The target is a double zinc ribbon domain-containing protein from Chlamydia, or possibly one domain of it. Its binding site spans several helices and the loops beside them, and the binder is a helical miniprotein of 65 residues. All structures and binding effects described here are computed, and none has been measured.

Target sequence: MLFSSLLFPKLCYGCHTPGAYFCSNCLQKLVIENREKPCTHCFHNLCVSEINSCHFRTCNLYFFSKTALSIYSYACAGKWRAIQFFSKRIASELASLDNMPTCIVYIVSTISREIVTEVAKLEKLSMISLWPCYPKKRQIKQLPKGNKICFLSKYPLSQQWFQAILEEFSSPVVSISLFLPPDCQ

Starting binder sequence: NNELFMELFELYEKVGEALRKTRKALRVASGEDKEDLERIIAILKRILEIIKKLMDEVRKENQKQ

In silico complex, binder last:
Amino acid sequence: MLFSSLLFPKLCYGCHTPGAYFCSNCLQKLVIENREKPCTHCFHNLCVSEINSCHFRTCNLYFFSKTALSIYSYACAGKWRAIQFFSKRIASELASLDNMPTCIVYIVSTISREIVTEVAKLEKLSMISLWPCYPKKRQIKQLPKGNKICFLSKYPLSQQWFQAILEEFSSPVVSISLFLPPDCQ
Amino acid sequence: NNELFMELFELYEKVGEALRKTRKALRVASGEDKEDLERIIAILKRILEIIKKLMDEVRKENQKQ
């Protein structure tokens, strides 16, 4: 253990400092935010449903930073510990919800498929991929109804996706994003 | 207080795992067991909020230095 650690040290995915895959300094630069919000409209618009009965909620886990992006890039490169770091955090967030979703929905190329796949495996959820090149409202209309779904994305869903969900989908939705862009802080 | 932050972070992850396992037990539970498991879930969620608050306070204290 000690001898091999001197020759092949663990390097932090956030800052590359030897000692651990996730060092205290880098973890402290990641602000953990899992606030439940009444409505995804809270950014700029009033909720279309009543405050206490809104069917669409958002949660953001981390602030944008070079540290967070470095860790995320290792997850995209297939590093298991980085994939686990994000997927376990998302899975715990899902478990804290009042109603567990039955399905994860993600938009292809906007989030690591490996992270989404691991979350689905951990929580035994079905996966549905959406394609940015196809009509958004049509794809949203075809999503399974009657049960809660979770949209999972790297950044908050675009306004066009939010609008399509609000217009075409009436079943409960939670949207979980890994990061907030710097201009949203 | 870097060691305190790391201990709280590890605790946060373990309580999160306990919450996930409790949710899985709830899926197969019946009757009075469901009510007990729902109470456990509520408690675990509260503990997670407390740990998150403590981690945020420790993080802010460390950043003042």

The binder's first helix runs from target Ser24, Leu27 and Gln28, past Ser92, Ala95 and Ser96, to Leu122 and Glu123. Its second helix reaches target Ser96, Asp98 and Gln28. Each step mutates the best binder so far, called the current lead, and is judged against it. The starting design is the first lead.

Step 1. What happens when F9L and L19A are made together in the first helix?

Prediction: Binding is predicted to weaken sharply. In the lead, binder Phe9 rests against target Leu27, and binder Leu19 against target Ala95 and Ser96. The variant cannot be placed reliably on the target. Both mutations shrink a hydrophobic side chain, which may loosen the fit, but this step cannot separate their effects.

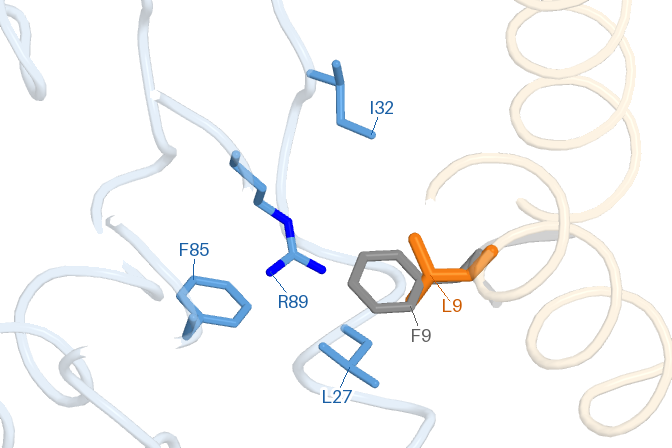
F9L near target Leu27 and Phe85, with the old side chain in gray, the new one in orange and target residues in blue. Here and below, any dashes link polar atoms that lie close in one sampled model; the text follows the consensus of the predictions, so the two can differ.

Step 2. How does the first helix respond to R23K with R27T?

Prediction: Predicted affinity is lower. Binder Arg23 hydrogen-bonds to the backbone of target Ala95 and Leu97, and binder Arg27 to that of target Glu123. Lysine offers fewer hydrogen-bonding groups and threonine has much less reach, but with no dependable pose for the variant, either explanation is tentative.

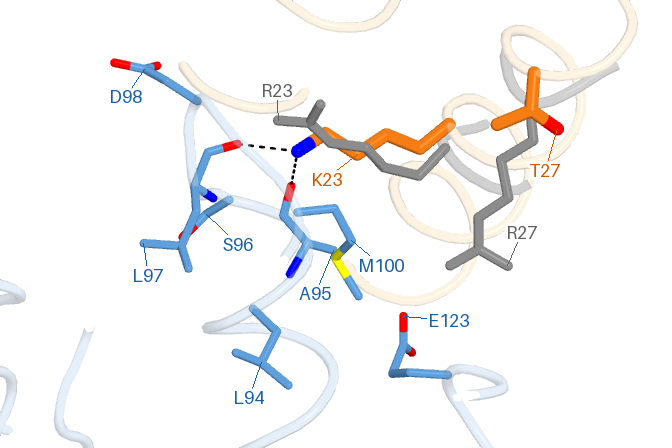
R23K and R27T near target Ala95, Leu97 and Glu123.

Step 3. What does K24V do, also in the first helix?

Prediction: Predicted affinity is about the same, and the lead stays. Binder Lys24 gives up a hydrogen bond to the backbone of target Leu122, and the valine lies against target Lys124. Elsewhere, binder Arg23 gains contact with target Met100, while binder Tyr12 loses its hydrogen bond to target Arg89. The gains and losses may cancel.

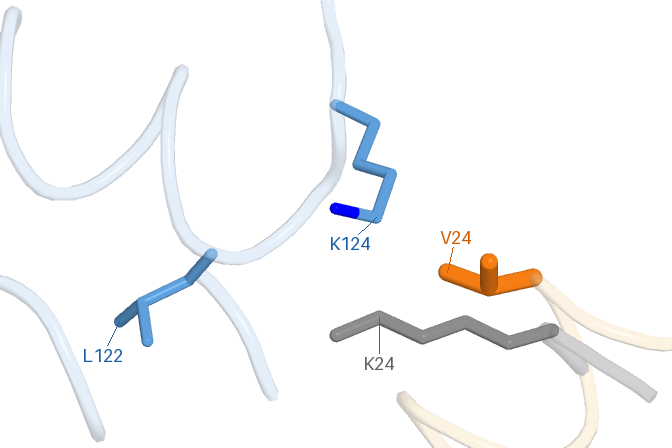
K24V beside target Leu122 and Lys124.

Step 4. What if L19A is paired with N62L, near the end of the second helix?

Prediction: The pair is predicted to weaken binding greatly. The model no longer settles on a bound arrangement. Alanine has less surface to offer target Ala95 and Ser96, and leucine cannot reproduce the side-chain hydrogen bond from binder Asn62 to target Gln28. Either loss could matter.

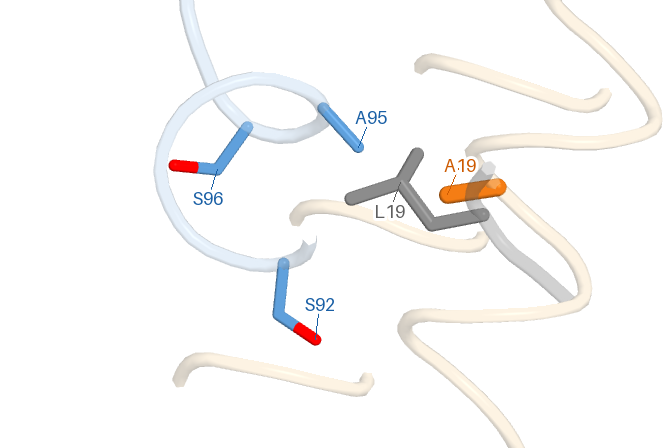
L19A beside target Ser92, Ala95 and Ser96.

Step 5. What follows from replacing two lysines of the second helix, through K45H and K52Q?

Prediction: Predicted affinity is far lower. Binder Lys45 hydrogen-bonds to the backbone of target Ser96 and forms a salt bridge with target Asp98, whereas binder Lys52 only grazes target Ile32 and Arg35. The variant's position is uncertain, but the shorter, mostly neutral histidine seems the likelier cause.

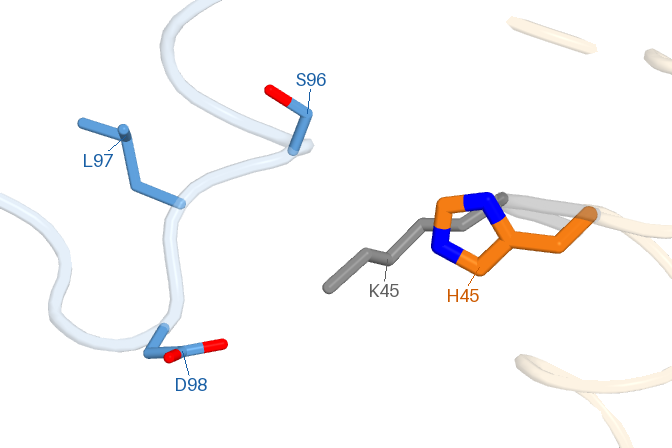
K45H near target Ser96, Leu97 and Asp98.

Step 6. How does K45I fare alongside E49R in the same helix?

Prediction: These mutations are predicted to weaken binding. Isoleucine can supply neither the charge nor the hydrogen bond of binder Lys45, and binder Glu49 has no lasting target contact to lose. No trustworthy pose emerges, though the result again suggests that lysine suits target Ser96 and Asp98.

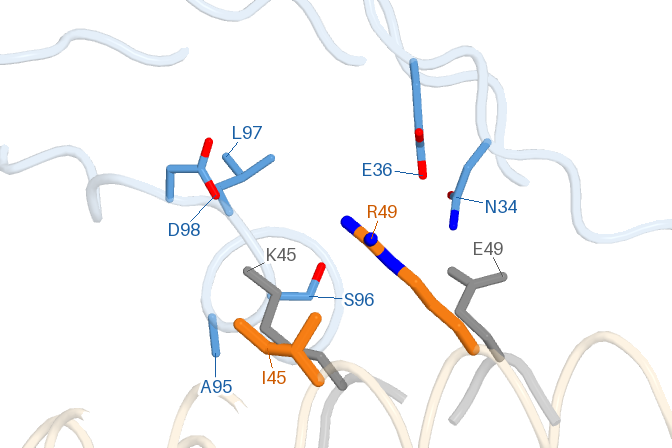
K45I and E49R with target Asn34, Glu36, Ser96 and Asp98.

Step 7. What is the effect of G16L with R23N in the first helix?

Prediction: Predicted affinity falls. Binder Gly16 just brushes target Ser92, so leucine might crowd that spot. Asparagine may be too short for the target backbone at Ala95 and Leu97, which binder Arg23 reaches. The modelled complex is too uncertain to confirm either idea.

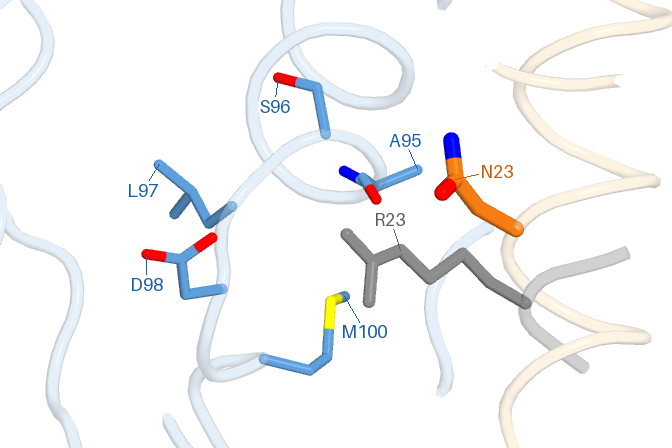
R23N near target Ala95, Leu97 and Met100.

Step 8. What comes of R20V in the first helix and D56E in the second?

Prediction: The pair is predicted to strengthen binding, and this variant becomes the current lead. Binder Arg20 gives up a hydrogen bond to target Ser92 and a salt bridge with target Glu123, leaving a compact valine against Ala91 and Glu123. Binder Glu17 now pairs with target Lys88, and binder Arg23 meets target Met100. Removing the long, positive arginine may let these neighbors settle in. Position 56 has no stable target contact either way, yet D56E could also contribute.

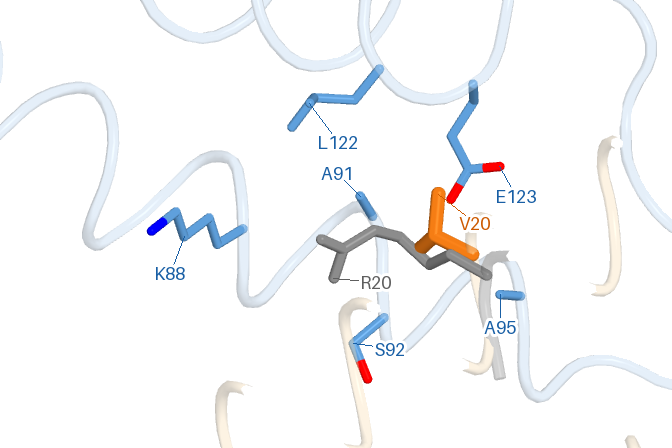
R20V among target Lys88, Ala91, Ser92 and Glu123.

Step 9. What do the first-helix mutations Y12H and R27F change?

Prediction: Predicted affinity holds roughly level, so the lead is unchanged. Binder position 12 only skims target Arg89 with either ring. Phenylalanine loses the hydrogen bond and salt bridge that binder Arg27 makes with target Glu123, and binder Asn62 no longer lies against target Gln28. These contacts appear dispensable here.

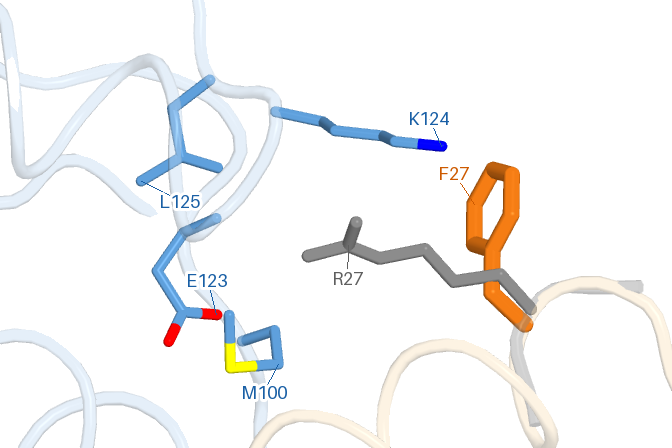
R27F near target Met100, Glu123 and Lys124.

Step 10. What does F5Q do by itself, early in the first helix?

Prediction: Predicted affinity drops steeply. The ring of binder Phe5 covers target Leu27 and Gln28, and the glutamine variant has no convincing pose. A flexible polar side chain probably cannot replace that broad hydrophobic face.

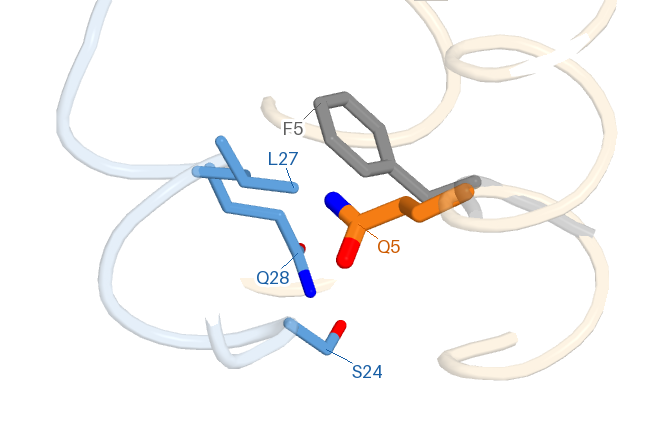
F5Q laid onto the earlier design's pose, near target Ser24, Leu27 and Gln28.

Step 11. How do F9R and V20I work together in the first helix?

Prediction: Binding is predicted to weaken. Binder Arg9 still reaches target Leu27 and also meets Phe85, while binder Ile20 keeps target Ala91 and exchanges Glu123 for Ser92. Binder Asn2 and Asn62 lose their packing against target Ser24 and Gln28, respectively. A charge beside hydrophobic residues may be costly, or the extra bulk at position 20 may shift the helix.

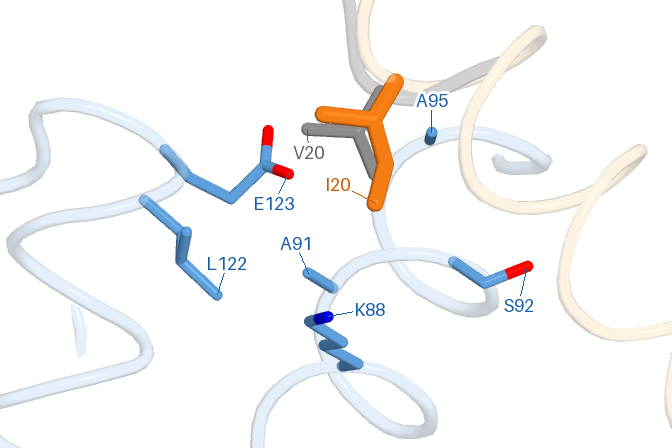
V20I among target Ala91, Ser92 and Glu123.

Step 12. What about F5L alone?

Prediction: This mutation is predicted to weaken binding severely. The variant finds no well-defined place on the target. Leucine retains the hydrophobic character of binder Phe5, so the ring's size and flat shape are probably what suit target Leu27 and Gln28.

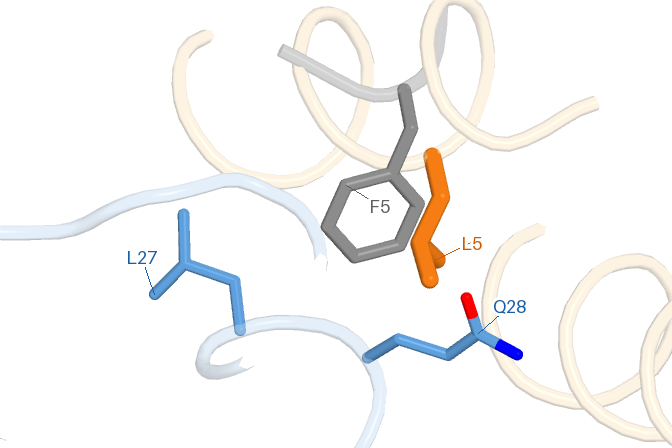
F5L beside target Leu27 and Gln28.

Step 13. And what does F9L do on its own?

Prediction: Predicted affinity is much lower. Without binder Phe9 against target Leu27, the pose becomes unreliable. The longer arginine does hold a pose in step 11, so leucine may lack the reach for this patch. F9L could thus account for step 1 without any effect from L19A.

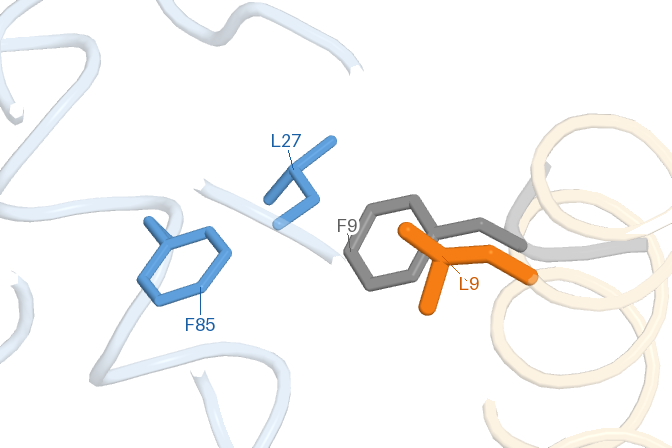
F9L beside target Leu27 and Phe85.

Step 14. What results from L19T with R27H in the first helix?

Prediction: Predicted affinity hardly moves, and the lead stands. Binder Thr19 contacts target Ala95 and Ser96 just as leucine does, so a smaller, partly polar residue seems acceptable. Histidine drops the links from binder Arg27 to target Glu123, again at little apparent cost.

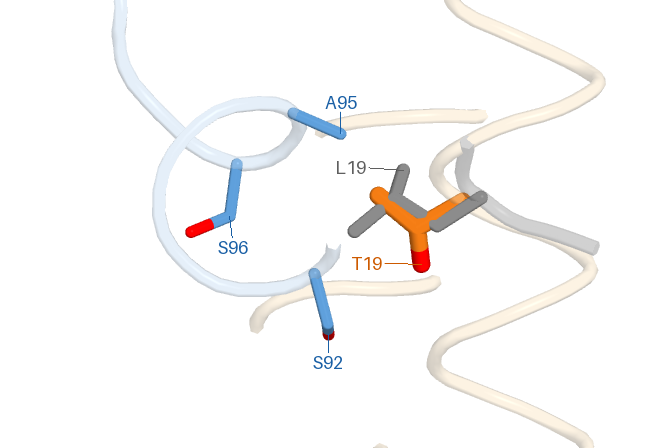
L19T beside target Ser92, Ala95 and Ser96.

Step 15. What happens with K34A and I43T in the second helix?

Prediction: Predicted affinity is higher, and both mutations pass into the current lead. Neither binder position touches the target consistently before or after, so the contacts do not explain the gain. An effect on the binder's own fold is possible.

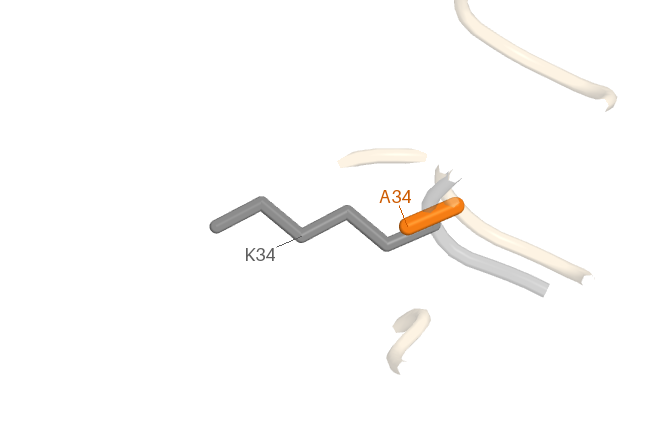
K34A, with no target residue close enough to be drawn.

Step 16. How does the first helix take F5Y with V20L?

Prediction: A large loss of affinity is predicted. The variant cannot be positioned with confidence. Tyrosine adds a hydroxyl to the ring that sits on target Leu27 and Gln28, and leucine adds bulk where binder Val20 meets target Ala91. Either could disturb a close fit.

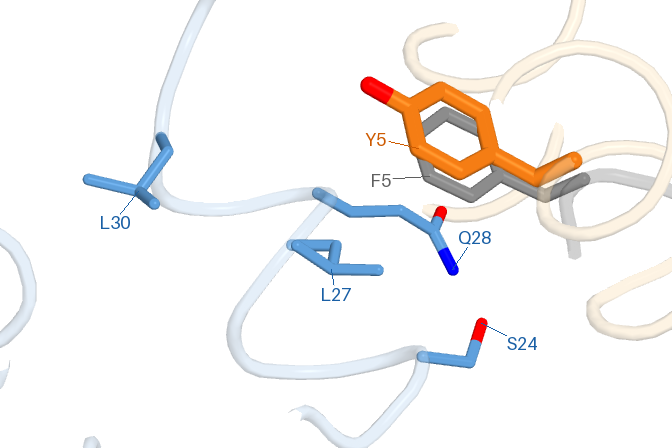
F5Y near target Ser24, Leu27, Gln28 and Leu30.

Step 17. What is the result of E7R with R23K, both in the first helix?

Prediction: The combination is predicted to weaken binding. Binder Lys23 keeps the arginine's backbone hydrogen bonds to target Ala95 and Leu97 and its packing on Ala95, while binder position 7 stays out of steady contact. The contacts leave the decline unexplained, although every variant lacking Arg23 fares worse.

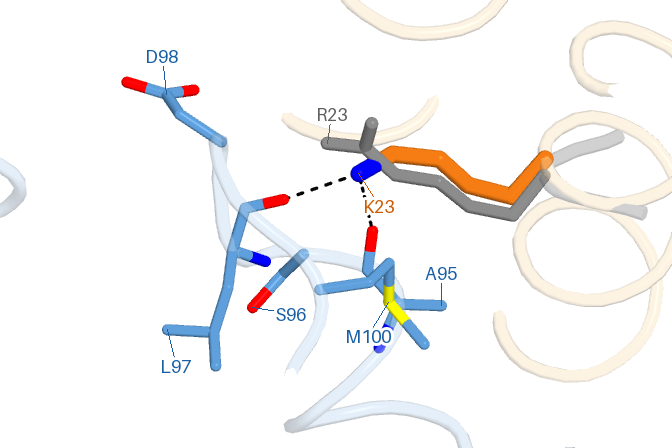
R23K near target Ala95, Leu97 and Met100.

Step 18. What does K24V do in the current lead?

Prediction: The mutation is predicted to strengthen binding, and it is kept. In this lead, binder Lys24 has only a glancing contact with target Leu122, whereas valine nestles against target Glu123 and Lys124. Unlike in step 3, there is no hydrogen bond to give up, which may be why the same mutation now helps.

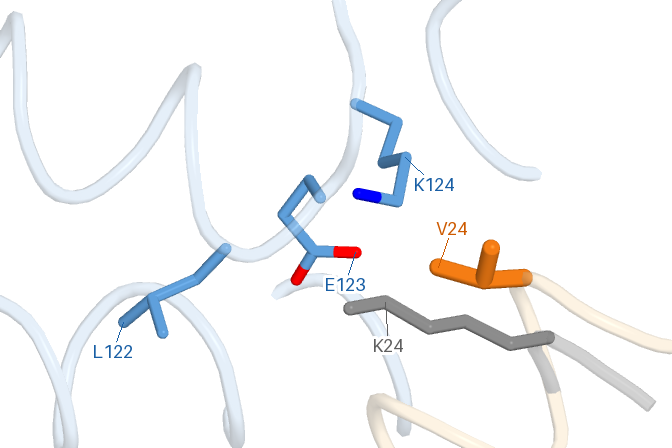
K24V beside target Leu122, Glu123 and Lys124.

The design from step 18 is the best overall. It carries R20V, K24V, K34A, I43T and D56E, its interface is modelled with confidence, and its predicted affinity is far higher than that of the starting design.

Final binder sequence: NNELFMELFELYEKVGEALVKTRVALRVASGEDAEDLERIIATLKRILEIIKKLMEEVRKENQKQ

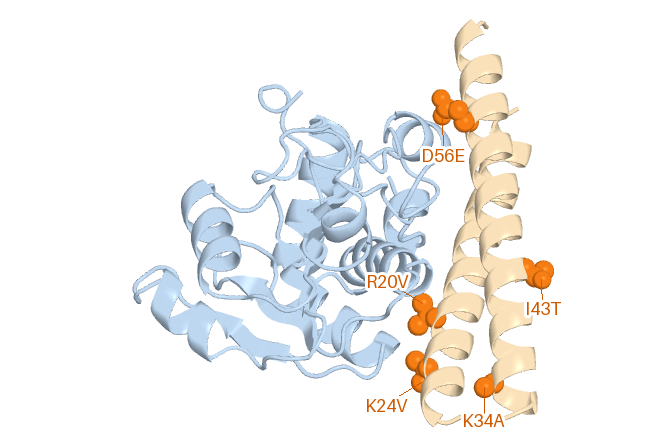
The whole final complex, with the target in pale blue, the binder in pale orange and side chains that differ from the start as orange spheres.

Against this target, the predictions most clearly favor phenylalanine at binder positions 5 and 9, covering the patch formed by target Leu27, Gln28 and Phe85. Avoid leucine at either position and glutamine at position 5. Further along the helix, they favor compact valines at binder positions 20 and 24, against target Ala91, Glu123 and Lys124. The benefit of Val24 depends on the rest of the design, and larger replacements for Val20 fare worse, though only in paired mutations.

The predictions also favor keeping long, positive side chains at the target's Ala95 to Asp98 segment: binder Arg23 for its backbone and binder Lys45 for Ser96 and Asp98. That evidence likewise comes from pairs. Binder Glu17 supplies a matching charge for target Lys88, and binder Asn2 and Asn62 hydrogen-bond to target Gln28. Binder positions 12 and 27 appear more tolerant, and position 19 accepts leucine or threonine, while alanine there appears only in variants with much lower predicted affinity.